# Nanobody variants against a DUF3805 domain-containing protein

The target is a DUF3805 domain-containing protein from Pseudomonadota.

Target sequence: MNIIETDFWCLMLPPEWSAEEEEGSVLITDQDGIGELAITTLVREPDGAPETSLLDIAQSESPEVSSWAAATFGDFLGVTGEFTEEGAVLQEWYLSHGVALLYCTYACDVEDAGMDMPAVEEILGTLVPGDALLVD

Starting nanobody, numbered sequentially: EVQLVESGGGLVQPGGSLTLSCAASGSLFIIMRMAWYRQAPGKKRELVAGISPWGGTEYMDSVKGRFTISRDNAKNSVYLQMNSLRAEDTAVYYCAAKGPGKYGRLKWGQGTLVTVSS

Co-folded model of the target and the binder:
Amino acid sequence: MNIIETDFWCLMLPPEWSAEEEEGSVLITDQDGIGELAITTLVREPDGAPETSLLDIAQSESPEVSSWAAATFGDFLGVTGEFTEEGAVLQEWYLSHGVALLYCTYACDVEDAGMDMPAVEEILGTLVPGDALLVD
Amino acid sequence: EVQLVESGGGLVQPGGSLTLSCAASGSLFIIMRMAWYRQAPGKKRELVAGISPWGGTEYMDSVKGRFTISRDNAKNSVYLQMNSLRAEDTAVYYCAAKGPGKYGRLKWGQGTLVTVSS
């Protein structure tokens, strides 16, 4: 079990999975390299202006998705949807907790669709808020 | 989805300067890696300059010191300041945006022509 810690979230990886950090994104792959889970953190400053909802953001950014479903991973709540583009299947999650928005994607070639999704959902199920989100 | 519109191209004399602009749409601009590419007739499209979401930059060797890429996240815009222009800089310049990771979505603008000629 490997623990990935960021200022805004933590999660646990099975032994055959590894992560690389890349300026605000964490790229997570299985040893076999079938697909890629990417987690990108956005911080939305509370400034009094109405914030665009996660669903509105998701619909605007990914109009290819025909329907969005609710998604929950611990304290992170949001929406998920999928689409296919250029021979790849992409699952997207727009999750938030406090000021943190997590843009998560899992993508693989179409012929591999569904193979790693149970593991990806288990990994995302280990999400917990990081120290920057823990406020007394 | 991200849509990219370039502007600022034109005819300029050698040694001159030009500023290209790229207006981007969408809520995810701030997490996108942005770049300028160029393609001269009969040549492969090549990366000119890139800028990460957090401001890290890269340049092809032939433009280092002459070109500057920048981004303004409040205006969803990317700029390429081109100084000391040379005839070999003549090309169609394309703005590009890429999401994170190997499967990040890649989008292209329509391009703007820069001609450097006396």

Every structure described here, and every gain, loss or tie, is a computational estimate rather than a measurement.

## Round 1

With I31L, predicted binding is greatly diminished. The binder's I31, in CDR1, rests against target T40, L42 and Y103, whereas the leucine variant cannot be placed reliably on the target. The two side chains are similar in size and hydrophobicity, so the position of the branch probably matters.

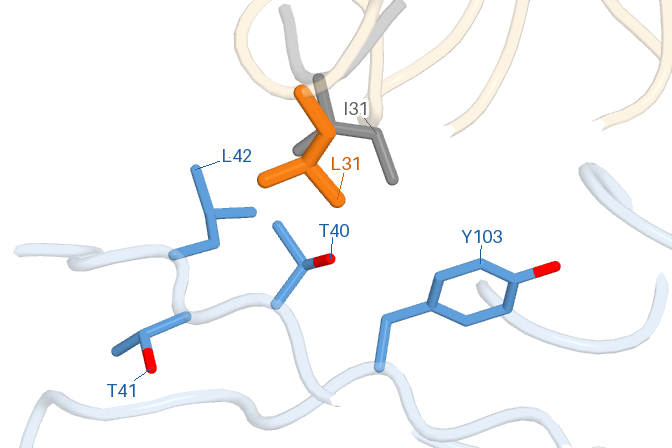
I31L beside target T40, L42 and Y103, with the old side chain gray, the new one orange and target residues blue. These views use one predicted model apiece and draw its polar contacts as dashes; the text follows the consensus of the predictions, so the two can differ.

## Round 2

Summed up briefly, the prediction for L28I+K102V is much worse. In CDR1, L28 nestles against target E61, Y94 and Y103, while in CDR3 the backbone of K102 hydrogen-bonds to target E36. The variant has no dependable docked structure, and we cannot assign the loss to either edit.

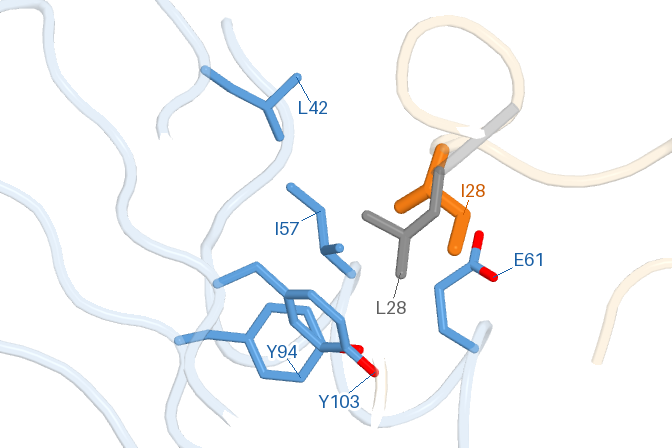
L28I, overlaid on the earlier design's pose, near target L42, E61, Y94 and Y103.

## Round 3

Carrying W54R, the nanobody is predicted to bind far more strongly, and it replaces the start as the working design. The CDR2 tryptophan lies against target E23 and G24. Arginine stays against E23, adds a backbone hydrogen bond to it and forms a salt bridge with target E21. A positive charge plausibly suits this acidic patch better than an aromatic ring does.

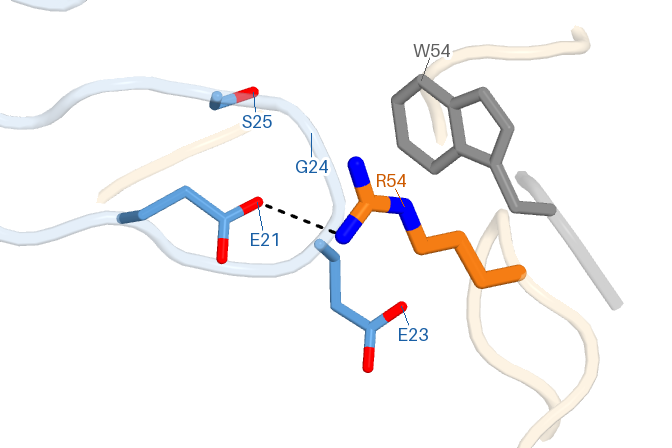
W54R with target E21, E23 and G24.

## Round 4

Swap in L28F and the binder ends up weaker in the prediction. Phenylalanine retains leucine's contacts with target L42, E61 and Y103 and also touches I57 and Y94. Touching more residues need not mean fitting better: the ring may be too bulky here.

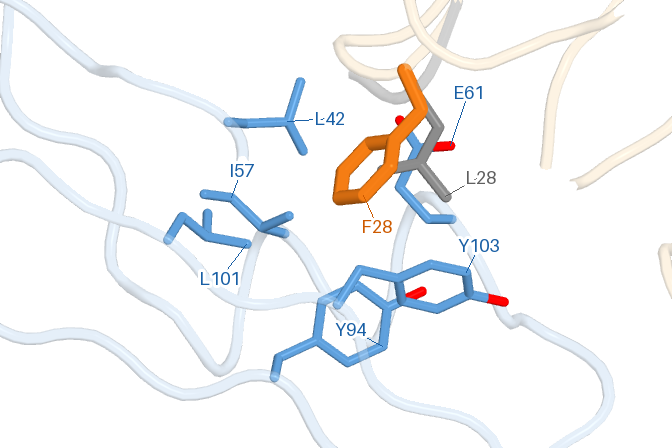
L28F among target L42, I57, E61, Y94 and Y103.

## Round 5

Introduced into CDR1, S27H is a predicted improvement for binding and joins the working design. Histidine keeps serine's backbone hydrogen bond to target E61, adds a side-chain bond to the same glutamate and leans on target I57. Either addition could help seat the loop against this helix.

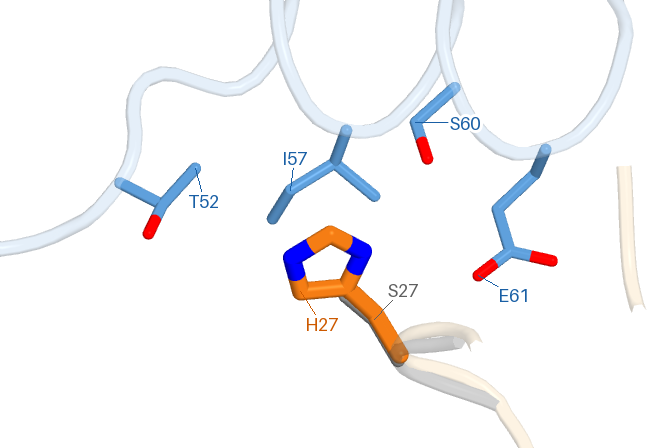
S27H near target I57, S60 and E61.

## Round 6

In the L106E mutant, computed binding is essentially preserved, and the edit is not kept. Neither leucine nor glutamate at this CDR3 position makes lasting contact with the target, which probably explains why a negative charge is tolerated despite the acidic partner.

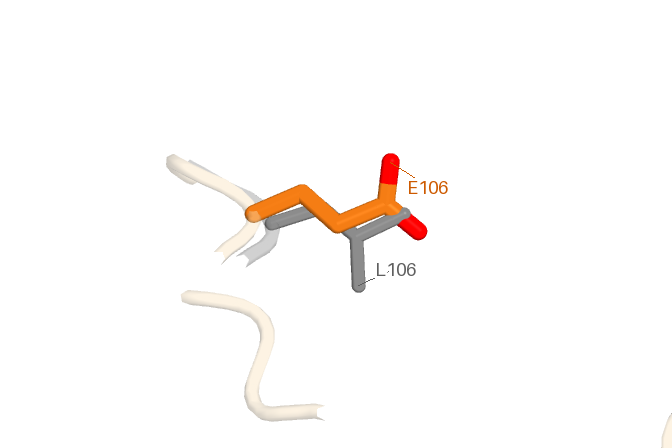
L106E, with no target residue near enough to be drawn.

## Round 7

In a word, the forecast for Y103W is neutral, so tyrosine stays. The binder's Y103, in CDR3, lies against target E36, A88, A107 and C108 and hydrogen-bonds to D109. Tryptophan gives up A88 and the D109 bond but reaches target G35. A broad aromatic face may matter more than the hydroxyl.

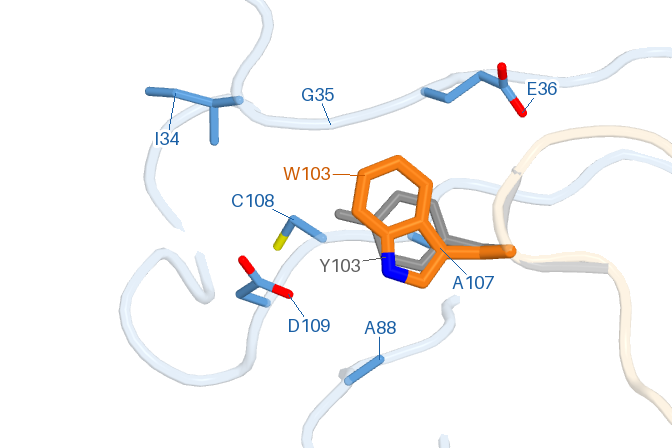
Y103W with target G35, E36, A88, A107, C108 and D109.

## Round 8

Carrying H27Y, the nanobody is expected to bind about as well as the working design, which keeps histidine. Tyrosine preserves the contact with target I57 and the backbone bond to target E61, but trades the side-chain hydrogen bond for packing against that glutamate. This suggests that ring packing accounts for much of histidine's benefit.

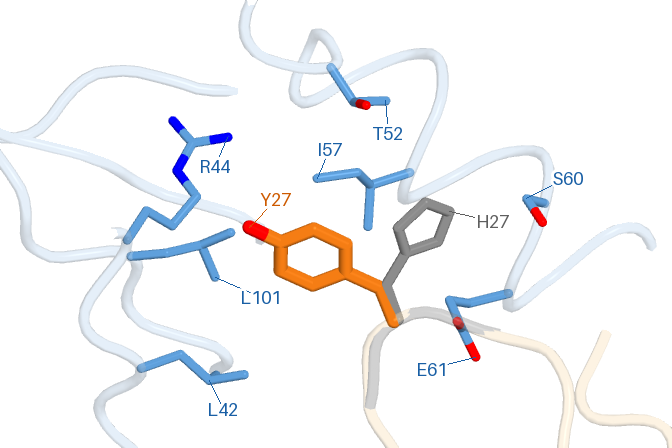
H27Y near target T52, I57 and E61.

## Round 9

Swap in L28F, now beside the binder's H27, and modelled binding ends up weaker. The ring extends beyond leucine's contacts to target I57 and L101, while the binder's I31 loses touch with target Y103. The extra bulk seems to disturb neighboring packing.

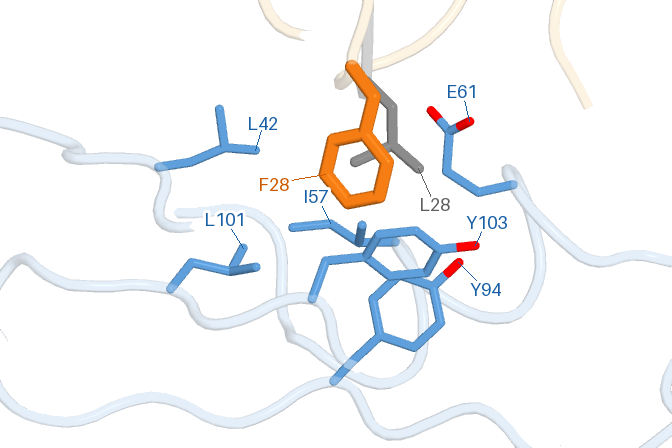
L28F among target L42, I57, Y94, L101 and Y103.

## Round 10

Introduced together, R54H+P100S are a setback for predicted binding. Histidine still touches target E23 but lacks the backbone bond to it and the salt bridge with target E21. In CDR3, serine replaces proline's packing against target S25 with a hydrogen bond. The lost charge is a plausible cause, though neither edit is tested alone.

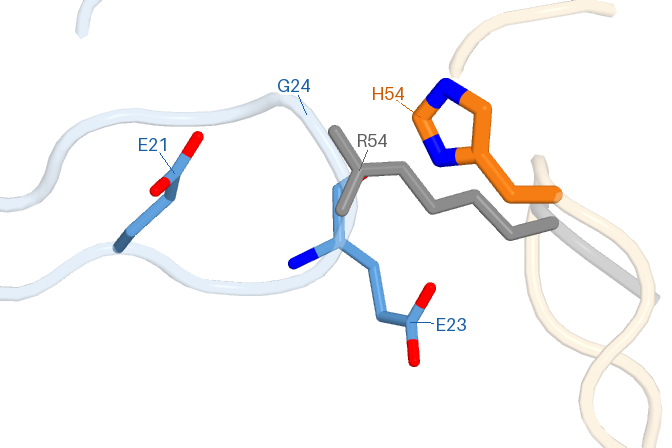
R54H with target E21, E23 and G24.

## Round 11

In the L28N mutant, computed binding is sharply diminished. Leucine fills the space among target L42, E61, Y94 and Y103, whereas asparagine only grazes L42 and E61. A small polar amide is probably a poor match for this largely hydrophobic pocket.

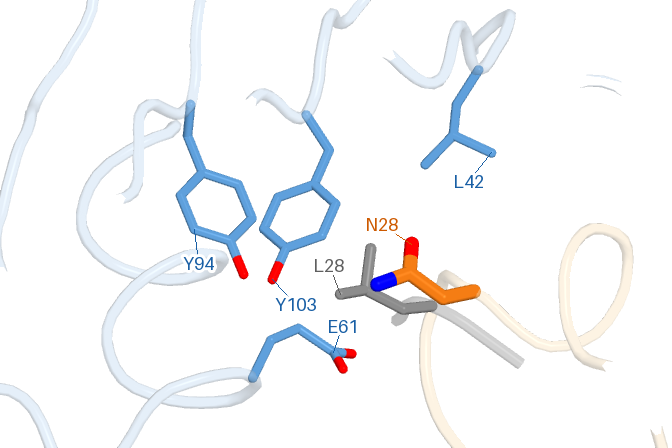
L28N with target L42, E61, Y94 and Y103.

## Round 12

The one-word prediction for P53H is worse. The CDR2 proline rests on target E23, and histidine adds hydrogen bonds to the target backbone at E23 and G24. However, the binder's R54 loses its backbone bond to E23, and CDR1 sheds some contacts. Proline's rigidity may be worth more than the new bonds.

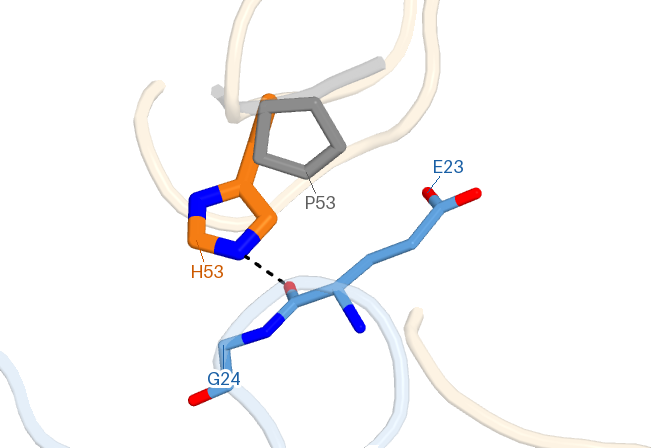
P53H beside target E23 and G24.

## Round 13

Carrying I30W+P53N, the nanobody is predicted to be a far weaker binder than the working design. In CDR1, tryptophan keeps isoleucine's contact with target L42 and adds T41. Asparagine stays against target E23 and bonds to its backbone. The binder's R105 loses a hydrogen bond to target S62, but the contacts do not explain so large a drop or single out either edit.

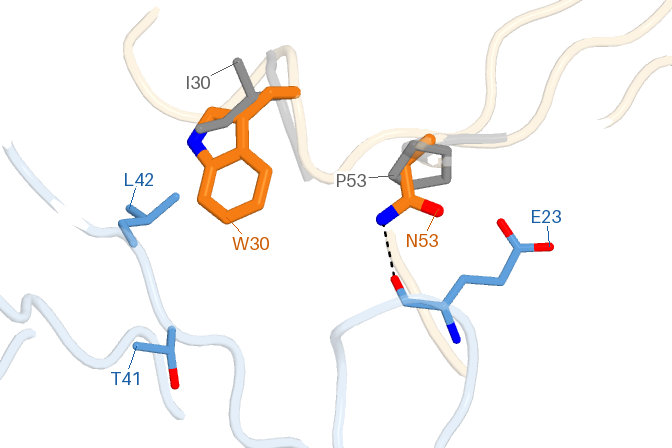
I30W+P53N with target E23, T41 and L42.

## Round 14

Swap in L28W and expected binding ends up much weaker. Tryptophan touches all of leucine's partners plus target L101, yet hydrogen bonds vanish elsewhere: from binder R54 to target E23, and from binder R105 to target E61 and S62. An oversized ring may shift the whole nanobody.

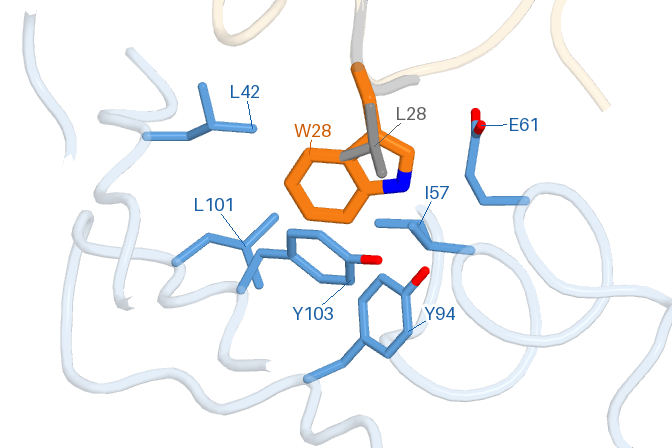
L28W among target L42, E61, Y94, L101 and Y103.

## Round 15

Introduced as a pair, G26S+K107R improve predicted binding, and both enter the working design. In CDR1, glycine only brushes target E61, whereas serine hydrogen-bonds to it. In CDR3, arginine exchanges lysine's salt bridge with target E64 for a hydrogen bond to the E61 backbone. Holding that helix residue from both loops may explain the gain, but the edits' shares are unknown.

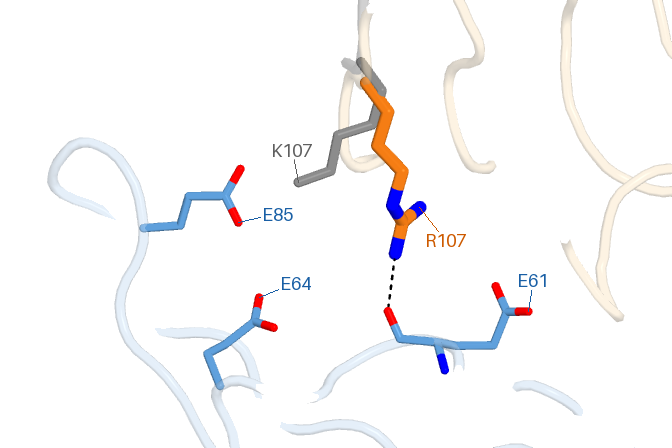
K107R near target E61, E64 and E85.

## Round 16

With L28F+R54S, modelled binding is diminished. Phenylalanine again reaches target I57 and L101, while the binder's I31 comes away from target L42 and Y103. Serine hydrogen-bonds to target E23 but cannot replace the salt bridge with E21. L28F is unfavorable alone in earlier rounds, so serine's own effect remains uncertain.

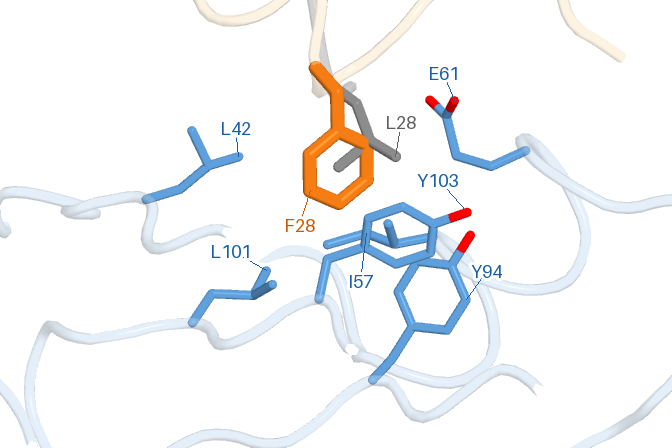
L28F surrounded by target L42, I57, E61, L101 and Y103.

## Round 17

In short, G101Y is predicted to be far worse. This CDR3 glycine makes only glancing contact with target L27 and E36, and the tyrosine variant yields no trustworthy arrangement on the target. There may be no room for a ring, or the loop may need glycine's backbone freedom.

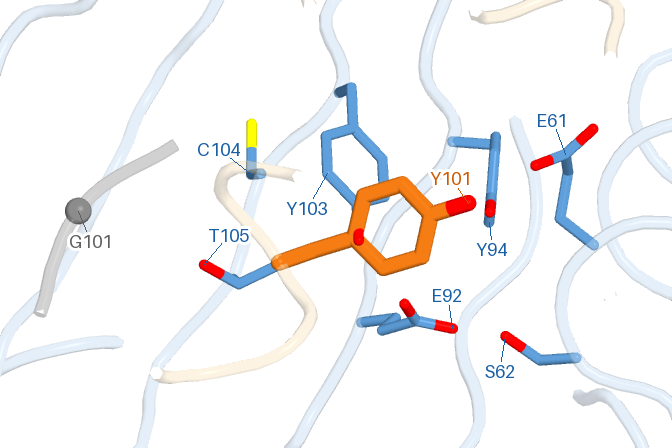
G101Y, overlaid on the earlier design's pose, near target E61, E92, Y94 and Y103.

## Round 18

Carrying I31V+Y103L, the nanobody is expected to bind more weakly than the working design. Valine holds on to target T40 and L42 but falls short of target Y103. Leucine retains only target A107 from the binder tyrosine's broad footprint and loses the bond to D109. Both edits shrink the packing surface, and either or both could be responsible.

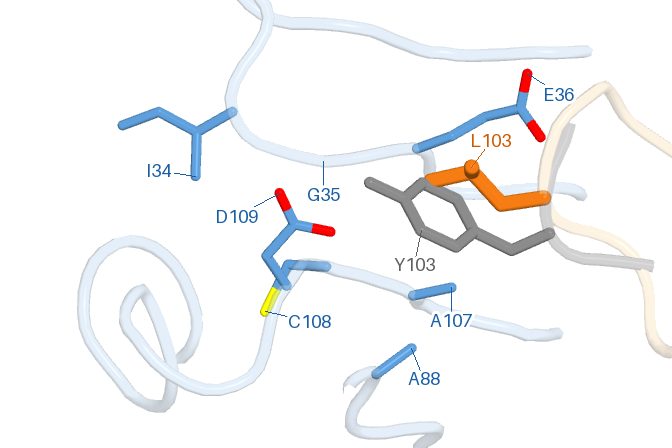
Y103L with target E36, A88, A107, C108 and D109.

## The final design and what this target wants

The best design overall carries G26S+S27H+W54R+K107R. It is predicted to bind far better than the start, and its interface is modelled with confidence.

Final sequence: EVQLVESGGGLVQPGGSLTLSCAASSHLFIIMRMAWYRQAPGKKRELVAGISPRGGTEYMDSVKGRFTISRDNAKNSVYLQMNSLRAEDTAVYYCAAKGPGKYGRLRWGQGTLVTVSS

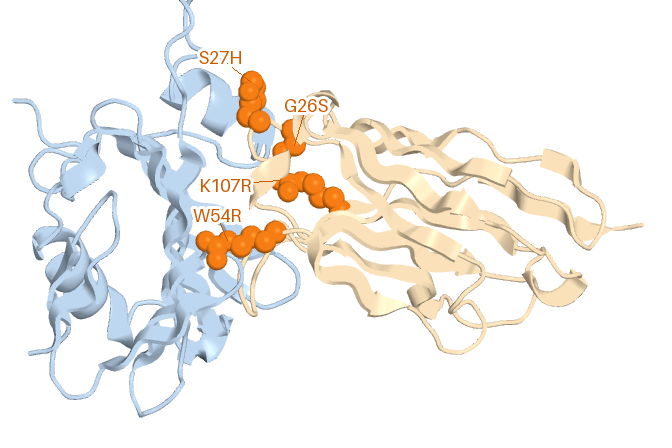
The final complex, with the target pale blue, the binder pale orange and side chains that differ from the start as orange spheres.

In CDR1, the predictions favor closely fitted aliphatic side chains: L28 among target L42, Y94 and Y103, with I30 and I31 also against target L42. Position 27 suits a ring, histidine or tyrosine, against target I57. In CDR2, they favor arginine at 54, facing target E21 and E23, with proline retained at 53.

In CDR3, they favor an aromatic residue at 103, over target E36, A107 and C108. The binder's R105, never varied, forms salt bridges with target E64 and E85, and the binder's S26 and R107 are favored as a pair that hydrogen-bonds to target E61.

The predictions argue against aromatic rings or asparagine at binder position 28, leucine at 31 and tyrosine at 101. Extra contacts appear to be a poor bargain when they come at the expense of the snug fit already there.